Side-chain swaps in a nanobody against a YwqK family antitoxin

The surface covered by the binder is a patch of strands and loops, where exposed hydrophobic side chains lie among polar and charged ones. It belongs to a YwqK family antitoxin from a Myxococcia toxin-antitoxin system, and the sequence used may be just one domain. The binder is a 117-residue nanobody. Nothing here is measured: all structures and outcomes come from structure prediction.

Target sequence: MARWLSLLALAALIGCDKDCPPGTTLFKGRDKLVGRHVEVCARNGSIGRHGLYKEFYDSAGKHLARKGEYKEDQPFGLFVTYDAKGKVDAVECFDATGKRVWKDGKAKDETAGGRACL

Starting nanobody: EVQLVESGGGLVQTGGSLRLSCTASGSTISTYAMGWYRQVPGTQYELVAGISTDGSTNYEDSVKGRFTISRDNAKNTLYLQMNSLKPEDTGMYYCAGLSSERGELSWGQGTQVTVSS

Computed backbone of the complex, before any changes:
Amino acid sequence: MARWLSLLALAALIGCDKDCPPGTTLFKGRDKLVGRHVEVCARNGSIGRHGLYKEFYDSAGKHLARKGEYKEDQPFGLFVTYDAKGKVDAVECFDATGKRVWKDGKAKDETAGGRACL
Amino acid sequence: EVQLVESGGGLVQTGGSLRLSCTASGSTISTYAMGWYRQVPGTQYELVAGISTDGSTNYEDSVKGRFTISRDNAKNTLYLQMNSLKPEDTGMYYCAGLSSERGELSWGQGTQVTVSS
């Protein structure tokens, strides 16, 4: 089973991509419920997902399939789905309660044309 | 690696009770954050109950007061006591574990819970 511990410096300096927030840790591995390799942040000592979520087509974590963010184990904000060539395929918006409030299944970019997600 | 095996699912009438067990082997769960997830067919998986490494617990709002998560480290076993069951509780229940020290997540194979009217 491929396991990868990454304690990357959490990147206030990177600005565009979120790393795991303070008080959380990045976990990597195959998520049996999703059926793919994932990289997910969870609060230290807790099973609750909180922060960055990435899901990959491949076990080595090179071909992104989906990314988004969890807040207290609920999806929050924009989730972006990519096709196998790395192009944006869909964007979903989740509200603060984890409910999907819209989906653009023909999205051309990661913001769905700047559509507000609240 | 840790292996998780669930048991205790079954068919029960509304208002009934079940106790799910998740027995771990290959590693001790005392250093794991553990939880129970469920999936109703056609829906996404949801965290039903979690227990942190320090023993603190959290529950999905719909099960609060009816379900109790607990852990027996001596038996290397996680439990979910489910009382006052409703048809909406029907689903496949999975035990999950997360080791902060190793960056690993693990899942059981699931146990079916069916609550009849």
């Amino acid at each position: 089973m491929a396991r990868w511990l990454s304690l990357l410096a959490l990147a206030a300096l990177i600005g565009c991509d979120k790393d795991c927030p303070p008080g959380t840790t990045l976990f990597k591995g195959r998520d049996k419920l999703v059926g793919r390799h994932v990289e997910v942040c969870a609060r230290n000592g807790s099973i609750g997902r909180h922060g960055l979520y990435k899901e990959f087509y491949d076990s080595a974590g090179k071909h992104l399939a989906r990314k988004g963010e969890y807040k207290e184990d609920q999806p929050f904000g924009l989730f972006v789905t990519y096709d196998a060539k790395g192009k944006v395929d869909a964007v979903e918006c989740f509200d603060a309660t984890g409910k999907r409030v819209w989906k653009d299944g023909k999205a051309k970019d990661e913001t769905a044309g700047g559509r507000a997600c609240l | 690696e840790v292996q998780l095996v669930e048991s205790g699912g079954g068919l029960v009438q509304t208002g009934g009770s079940l106790r799910l067990s998740c027995t771990a082997s290959g590693s001790t769960i005392s250093t794991y954050a553990m939880g129970w997830y469920r999936q109703v067919p056609g829906t996404q998986y949801e965290l039903v109950a979690g227990i942190s490494t320090d023993g603190s617990t959290n529950y999905e709002d719909s099960v609060k007061g009816r379900f109790t998560i607990s852990r027996d480290n001596a038996k290397n076993t996680l439990y979910l006591q489910m009382n006052s069951l409703k048809p909406e509780d029907t689903g496949m229940y999975y035990c999950a574990g997360l080791s902060s020290e190793r960056g690993e997540l693990s899942w059981g194979q699931g146990t079916q819970v069916t609550v009849s009217s």

Residues are numbered sequentially along each chain, without an antibody numbering scheme. At the start, the binder's Ala33, Leu47 and Leu98 rest against the target's Ile47, while Thr53 makes a backbone hydrogen bond with the target's Gly45. Framework residues Tyr45, Tyr94 and Trp107 meet the target's Leu33. Every swap below is in the binder.

(1) The first mutant changes leucine 105 to valine in CDR3, where the leucine grazes the target's Arg30, Val38 and Val40. It scores below the starting design and has no reliable predicted pose. Valine is shorter and branches closer to the backbone, but such faint contacts do little to explain the drop.

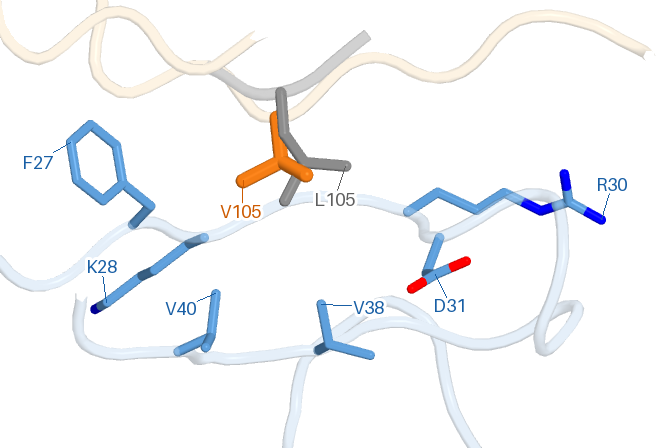
Leucine 105 to valine near target Arg30, Val38 and Val40, with the old side chain gray, the new one orange and target residues blue. The close-ups each come from a single predicted structure, whose polar contacts are dashed; the text goes by what most predictions agree on, which may be fewer bonds.

(2) Glycine 50, in CDR2, lies just within reach of the target's Ile47. Swapping glycine 50 to tyrosine gives a mutant that scores below the starting design. The model cannot place it with confidence, perhaps because a large ring crowds a spot that previously held no side chain.

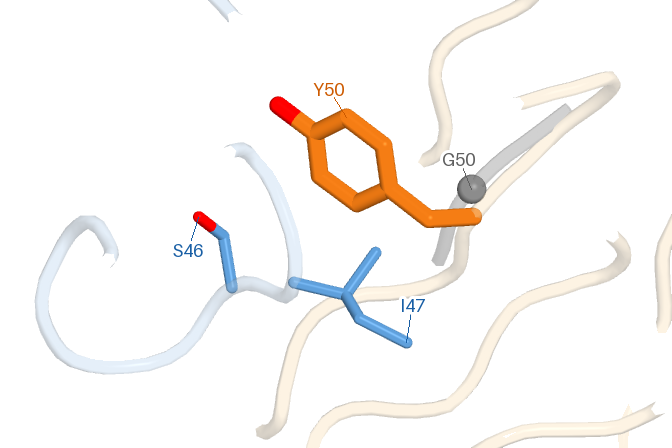
Glycine 50 to tyrosine beside target Ser46 and Ile47.

(3) The next swap, glutamate 101 to histidine, alters a CDR3 residue with no lasting target contact. The mutant scores about level with the starting design, which is retained. Its pose is uncertain, but the result suggests that this negative charge contributes little.

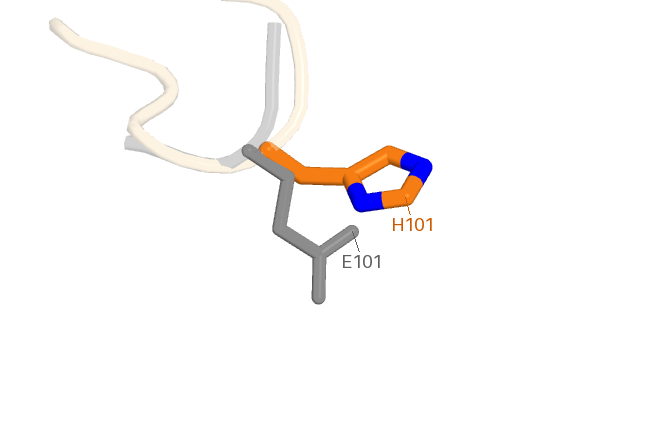
Glutamate 101 to histidine, with no target residue close enough to draw.

(4) Three swaps come together: threonine 53 to valine, glycine 97 to asparagine and glycine 103 to asparagine. Thr53 bonds to and lies against the target's Gly45, Gly97 brushes its Ile47, and Gly103 brushes its Phe27 and Lys28. The combination scores below the starting design, with no dependable pose. Losing a hydroxyl or the flexibility of two CDR3 glycines could matter, but the effects cannot be separated.

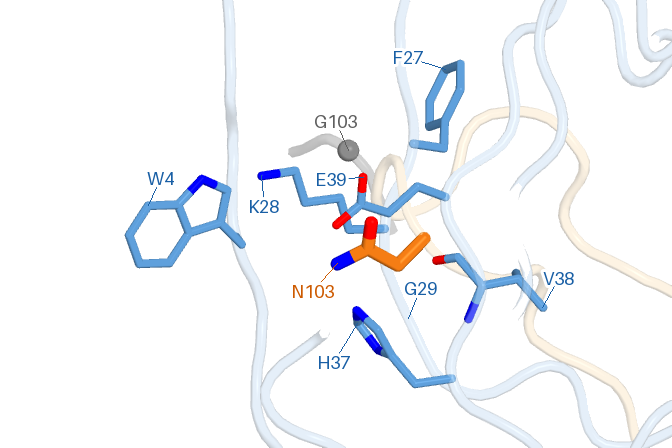
Glycine 103 to asparagine near target Phe27 and Lys28, with the mutant laid onto the earlier design's pose.

(5) Changing glycine 50 to leucine puts an aliphatic side chain at the point of light contact with the target's Ile47. This scores below the starting design, and no convincing pose emerges. A hydrophobic neighbour apparently does not suffice to make a hydrophobic residue fit here.

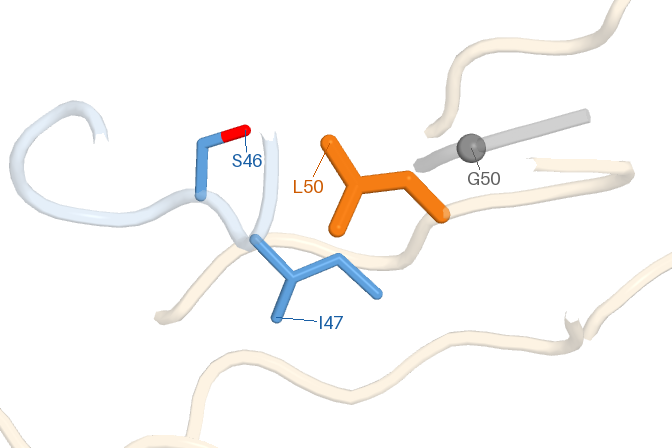
Glycine 50 to leucine beside target Ser46 and Ile47.

(6) In CDR2, serine 52 to arginine replaces a residue that skims the target's Gly45 and Ser46. The mutant scores on a par with the starting design and is not carried forward. Arginine lies more fully against both residues, though the cost of restraining its long chain may offset the extra contact.

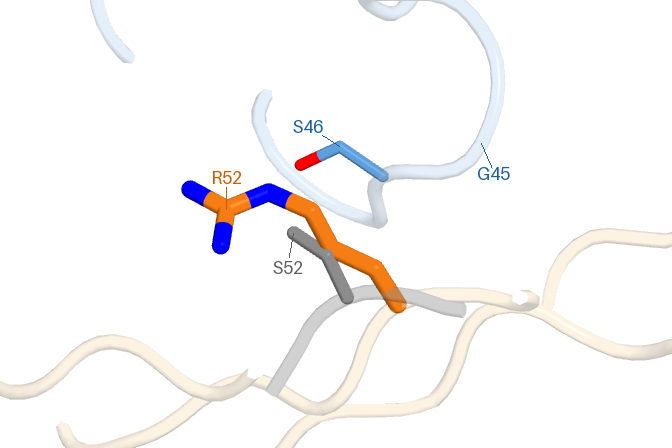
Serine 52 to arginine beside target Gly45 and Ser46.

(7) This mutant combines glycine 35 to serine, threonine 53 to isoleucine and arginine 102 to glycine. Gly35 in CDR1 grazes the target's Ile47, Thr53 holds its Gly45, and Arg102 in CDR3 has no regular partner. It scores below the starting design and cannot be placed reliably. Disturbance near the target's Gly45 to Ile47 loop is plausible, though no single swap can be blamed.

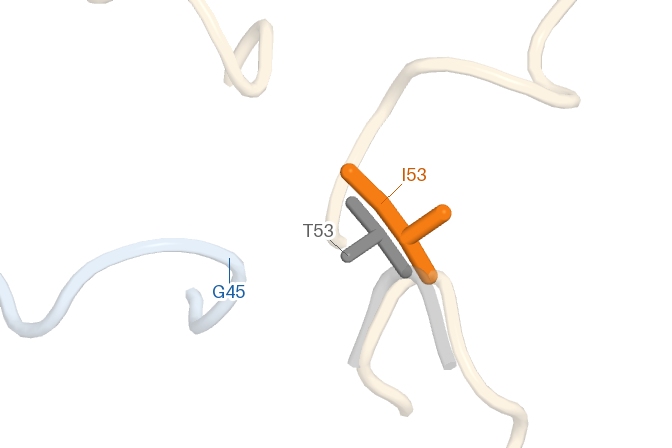
Threonine 53 to isoleucine beside target Gly45, with the mutant laid onto the earlier design's pose.

(8) Glycine 103 to serine adds a small polar side chain where CDR3 brushes the target's Phe27 and Lys28. The mutant scores about the same as the starting design, which stays in place. Serine reaches those residues and the target's Leu26 only faintly, probably too little to matter.

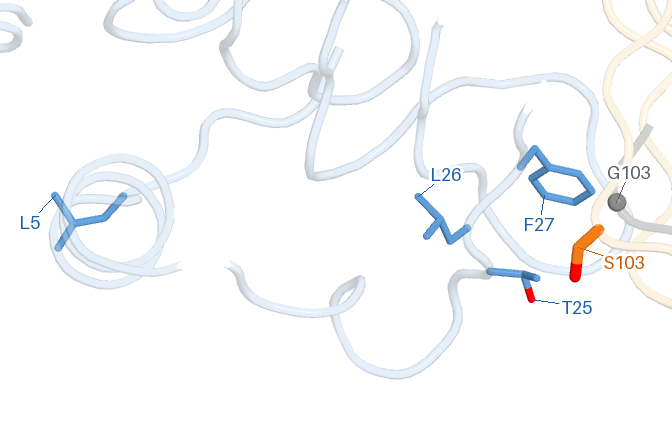
Glycine 103 to serine near target Thr25, Leu26 and Phe27.

(9) Serine 52 to asparagine is joined by glycine 97 to asparagine and arginine 102 to serine. Ser52 lightly touches the target's Gly45 and Ser46, Gly97 lightly touches its Ile47, and Arg102 makes no consistent contact. Together they score below the starting design, leaving the pose unresolved. Asn97 also appears in mutant 4, which makes it a suspect, but it is never tested alone.

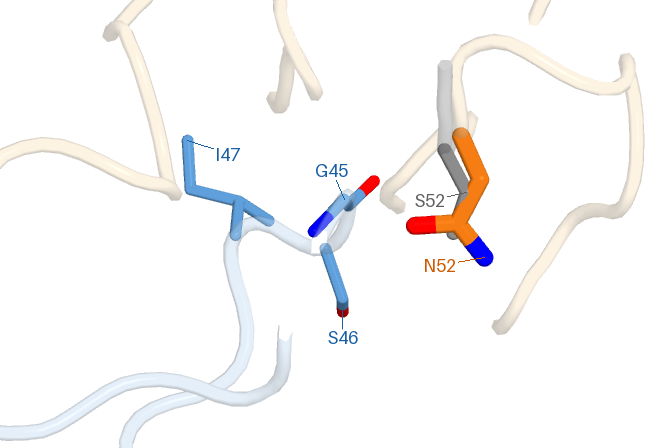
Serine 52 to asparagine near target Gly45, Ser46 and Ile47, with the mutant laid onto the earlier design's pose.

(10) The swaps here are alanine 33 to isoleucine, threonine 53 to glycine and arginine 102 to glutamate. Ala33 in CDR1 sits against the target's Ser46 and Ile47, Thr53 bonds to its Gly45, and Arg102 has no stable contact. The mutant scores below the starting design and lacks a trustworthy pose. Isoleucine may crowd the target loop, or glycine may loosen CDR2; the combination leaves this open.

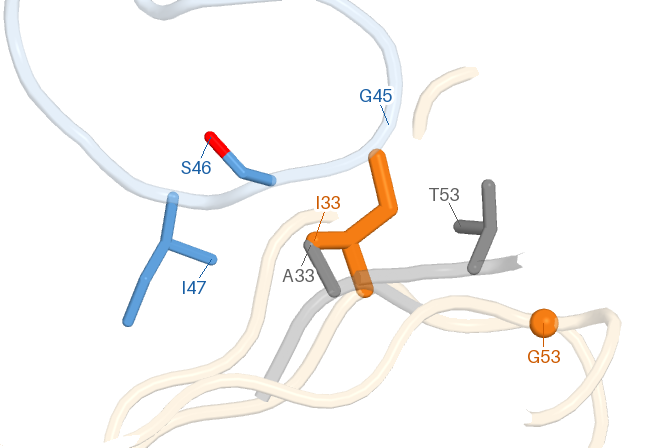
Alanine 33 to isoleucine and threonine 53 to glycine near target Gly45, Ser46 and Ile47.

(11) Glycine 50 to isoleucine sets a branched side chain where the binder skims the target's Ile47. It scores below the starting design, again with an uncertain pose. Taken with tyrosine and leucine, this suggests that the position is poorly suited to hydrophobic bulk.

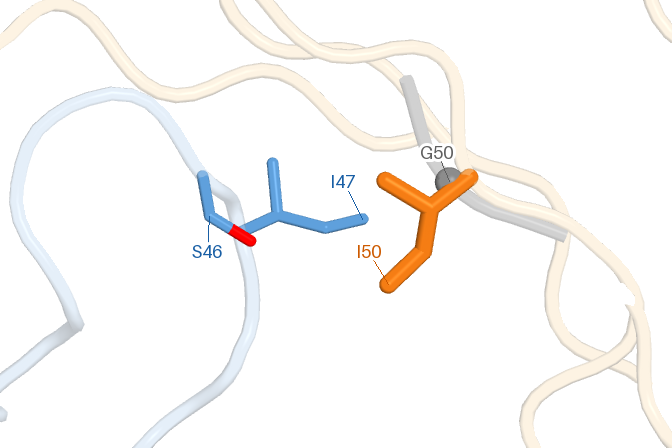
Glycine 50 to isoleucine beside target Ser46 and Ile47.

(12) This mutant carries methionine 34 to isoleucine in CDR1, glycine 50 to asparagine and leucine 98 to lysine in CDR3. Met34 and Gly50 graze the target's Ile47, while Leu98 presses on its Phe27 and Ile47. The mutant scores above the starting design and, with all three swaps, becomes the best design so far.

Ile34 remains marginal, but Asn50 hydrogen-bonds to the target's Ser46 and Lys98 to that residue's backbone, and both lie against Ile47. Elsewhere, binder Tyr45 meets target Arg49, Leu105 meets Ile47 and Gly108 makes a backbone bond to Lys32, while Trp107 leaves Asp31. Side chains that both cover Ile47 and bond to its polar neighbour probably suit this loop, although the credit cannot be divided.

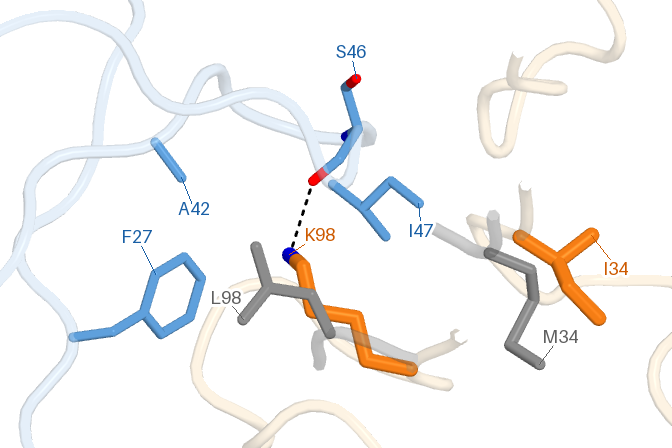
Leucine 98 to lysine and methionine 34 to isoleucine near target Phe27, Ser46 and Ile47.

(13) Serine 52 to aspartate introduces a negative charge at the light contact with the target's Gly45 and Ser46. The result scores below the best design so far, even though aspartate lies against Ser46 and hydrogen-bonds to it. The contacts do not explain this; one possibility is that the bond fails to repay the removal of water from a carboxylate.

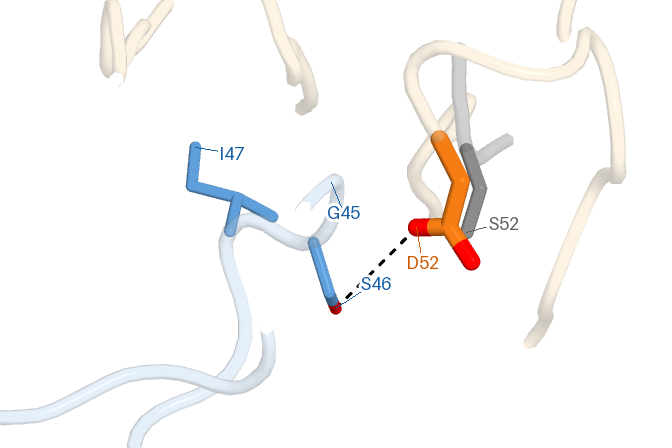
Serine 52 to aspartate near target Gly45, Ser46 and Ile47.

(14) Glycine 103 to proline alters a residue that now only brushes the target's Phe27. The mutant scores above the best design so far, and the swap is kept. Proline rests on the target's Thr25 and Phe27, and binder Tyr45 gains a hydrogen bond to Arg49 as Gly108 loses its bond to Lys32. Unlike serine, proline offers a nonpolar ring and restricts the backbone, and either property may help settle CDR3.

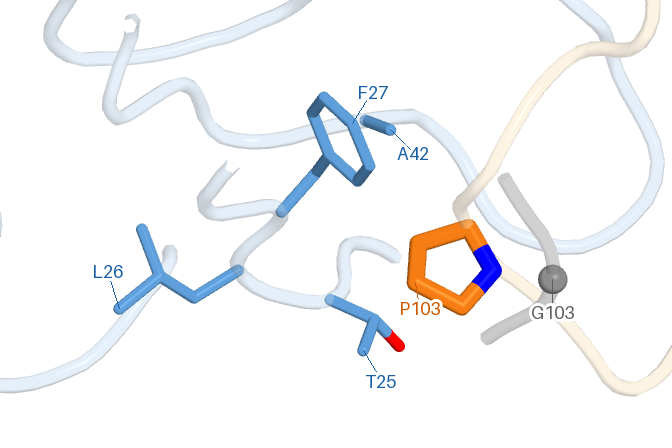
Glycine 103 to proline near target Thr25, Leu26 and Phe27, with the old binder laid onto the new pose.

(15) Leucine 105 to valine is tried again, with the leucine now lying against the target's Ile47. This time it scores above the best design so far and is carried forward. Valine keeps that contact. Binder Tyr37 trades a hydrogen bond to the Ile47 backbone for bonding and packing with the target's Asp73, and Trp107 replaces Tyr45 as the partner of the target's Asp31. The contrast with mutant 1 suggests that the shorter side chain helps only once the intervening swaps have changed its surroundings.

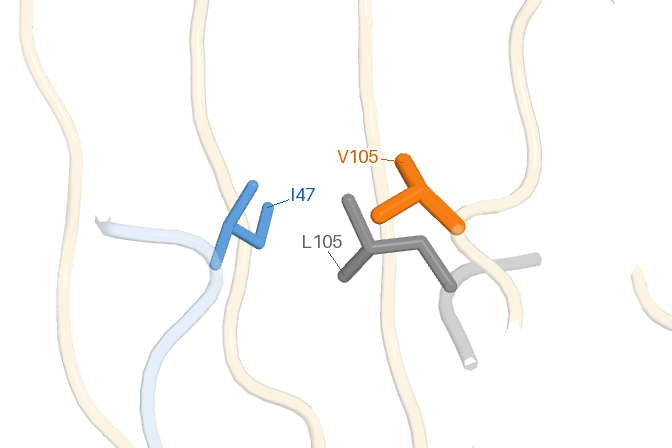
Leucine 105 to valine beside target Ile47.

(16) Isoleucine 34 to leucine shifts the branch point of a residue at the fringe of the target's Ile47. Scoring above the best design so far, this mutant takes its place. Leucine is just as peripheral, but binder Ala33 and Asn50 regain close contact with Ile47. The effect is probably indirect, since this position usually faces the nanobody core and can influence how the loops sit.

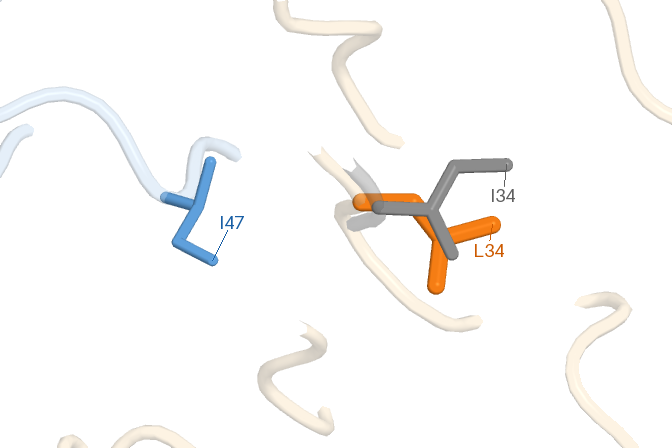
Isoleucine 34 to leucine near target Ile47.

(17) Glycine 35 to arginine, serine 52 to alanine and lysine 98 to arginine are made together. Gly35 skims the target's Ile47 and Ser52 its Gly45 and Ser46, while Lys98 bonds to the Ser46 backbone and covers Ile47. The mutant scores far below the best design so far and has no credible pose. Arginine may overfill position 35 or fail to reproduce the lysine's bond, but neither effect is isolated.

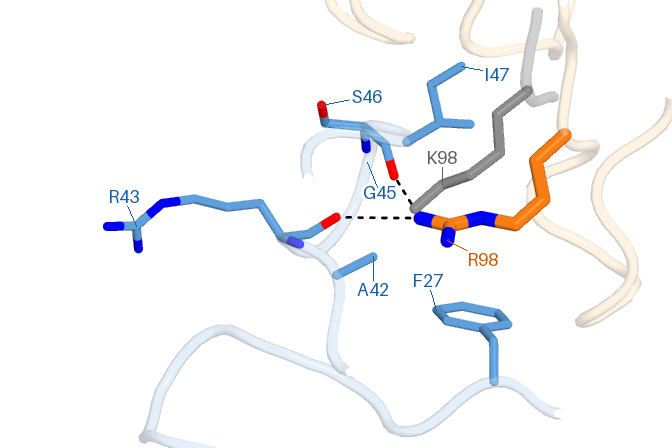
Lysine 98 to arginine near target Phe27, Ser46 and Ile47.

(18) Glycine 35 to leucine, on its own, adds bulk at the glancing contact with the target's Ile47. It scores far below the best design so far, and the model finds no secure placement. Both other mutants with a side chain here also score below their parents, consistent with glycine leaving room for the target loop.

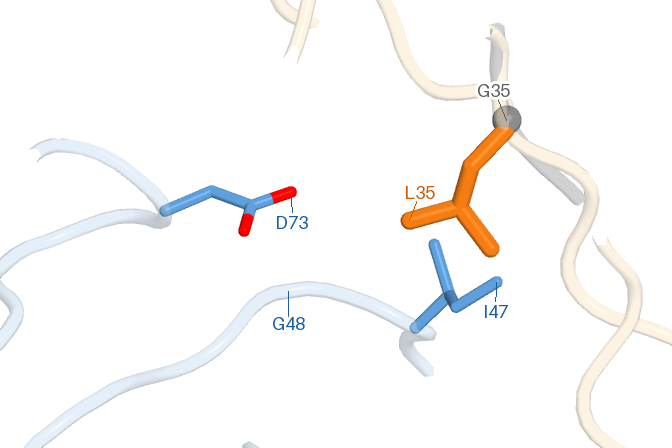
Glycine 35 to leucine near target Ile47, Gly48 and Asp73, with the mutant laid onto the earlier design's pose.

(19) Asparagine 50 to lysine replaces a residue that now rests on the target's Ile47 and hydrogen-bonds to its Asp73. The mutant scores far below the best design so far. Lysine keeps the Ile47 contact, bonds to Ser46 and forms a salt bridge with the target's Glu72, but the Asp73 bond is gone. Binder Gln44 also loses target Arg66, Asn58 loses the Glu72 backbone and Trp107 loses Asp31. New contacts, from Tyr45 to Asp31, Ala96 to Ile47 and Lys98 to the Arg43 backbone, apparently do not compensate. The longer side chain may push the whole interface into a poorer fit.

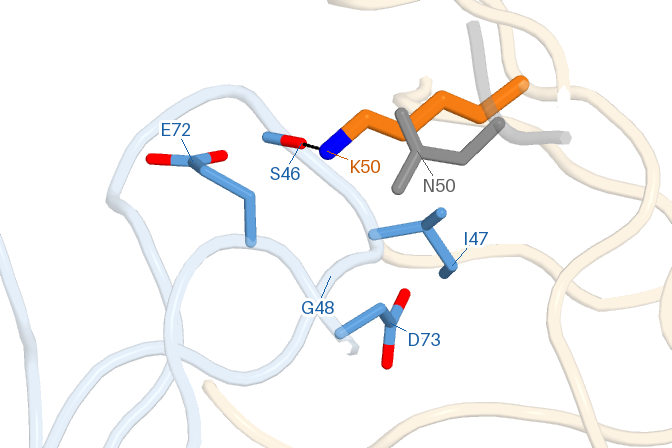
Asparagine 50 to lysine near target Ser46, Ile47, Glu72 and Asp73.

The best design overall is mutant 16, which carries Leu34, Asn50, Lys98, Pro103 and Val105. It scores far above the starting design, and its interface is predicted with confidence.

Final nanobody: EVQLVESGGGLVQTGGSLRLSCTASGSTISTYALGWYRQVPGTQYELVANISTDGSTNYEDSVKGRFTISRDNAKNTLYLQMNSLKPEDTGMYYCAGKSSERPEVSWGQGTQVTVSS

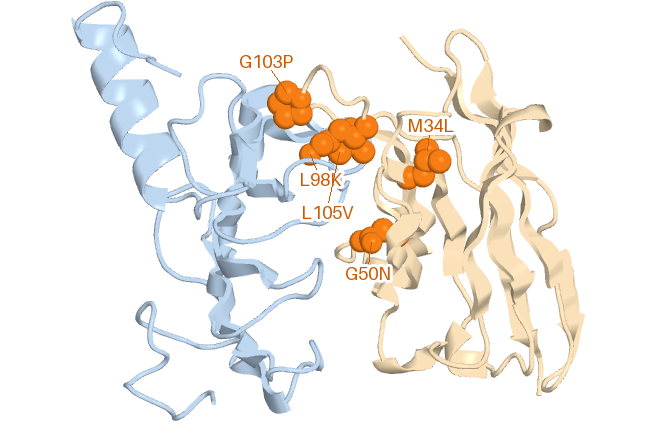
The final complex, with the target pale blue, the binder pale orange and side chains that differ from the start as orange spheres.

The predictions favor a binder that surrounds the target's Ile47, here with Ala33, Tyr37, Asn50, Lys98 and Val105, while hydrogen-bonding to the polar groups nearby. Thr53 holds the backbone of the target's Gly45, and Lys98 that of Ser46. A compact, neutral amide at position 50 joins Tyr37 in bonding to the target's Asp73, and Asn58 reaches the Glu72 backbone. Proline at 103 lies with Glu104 against the target's Phe27. Framework aromatics complete the interface: Tyr45, Tyr94 and Trp107 cover the target's Leu33, with Tyr45 bonding to Arg49 and Trp107 to Asp31.

The predictions also favor glycine at 35, leucine over isoleucine at 34, and valine at 105 once the neighbouring swaps are present. They disfavor hydrophobic bulk or lysine at 50, bulk at 35 and aspartate at 52. Thr53 is best retained, although it is only ever replaced alongside other swaps. An added hydrogen bond or salt bridge does not by itself raise predicted binding; the fit around the target's Ile47 loop appears to matter more.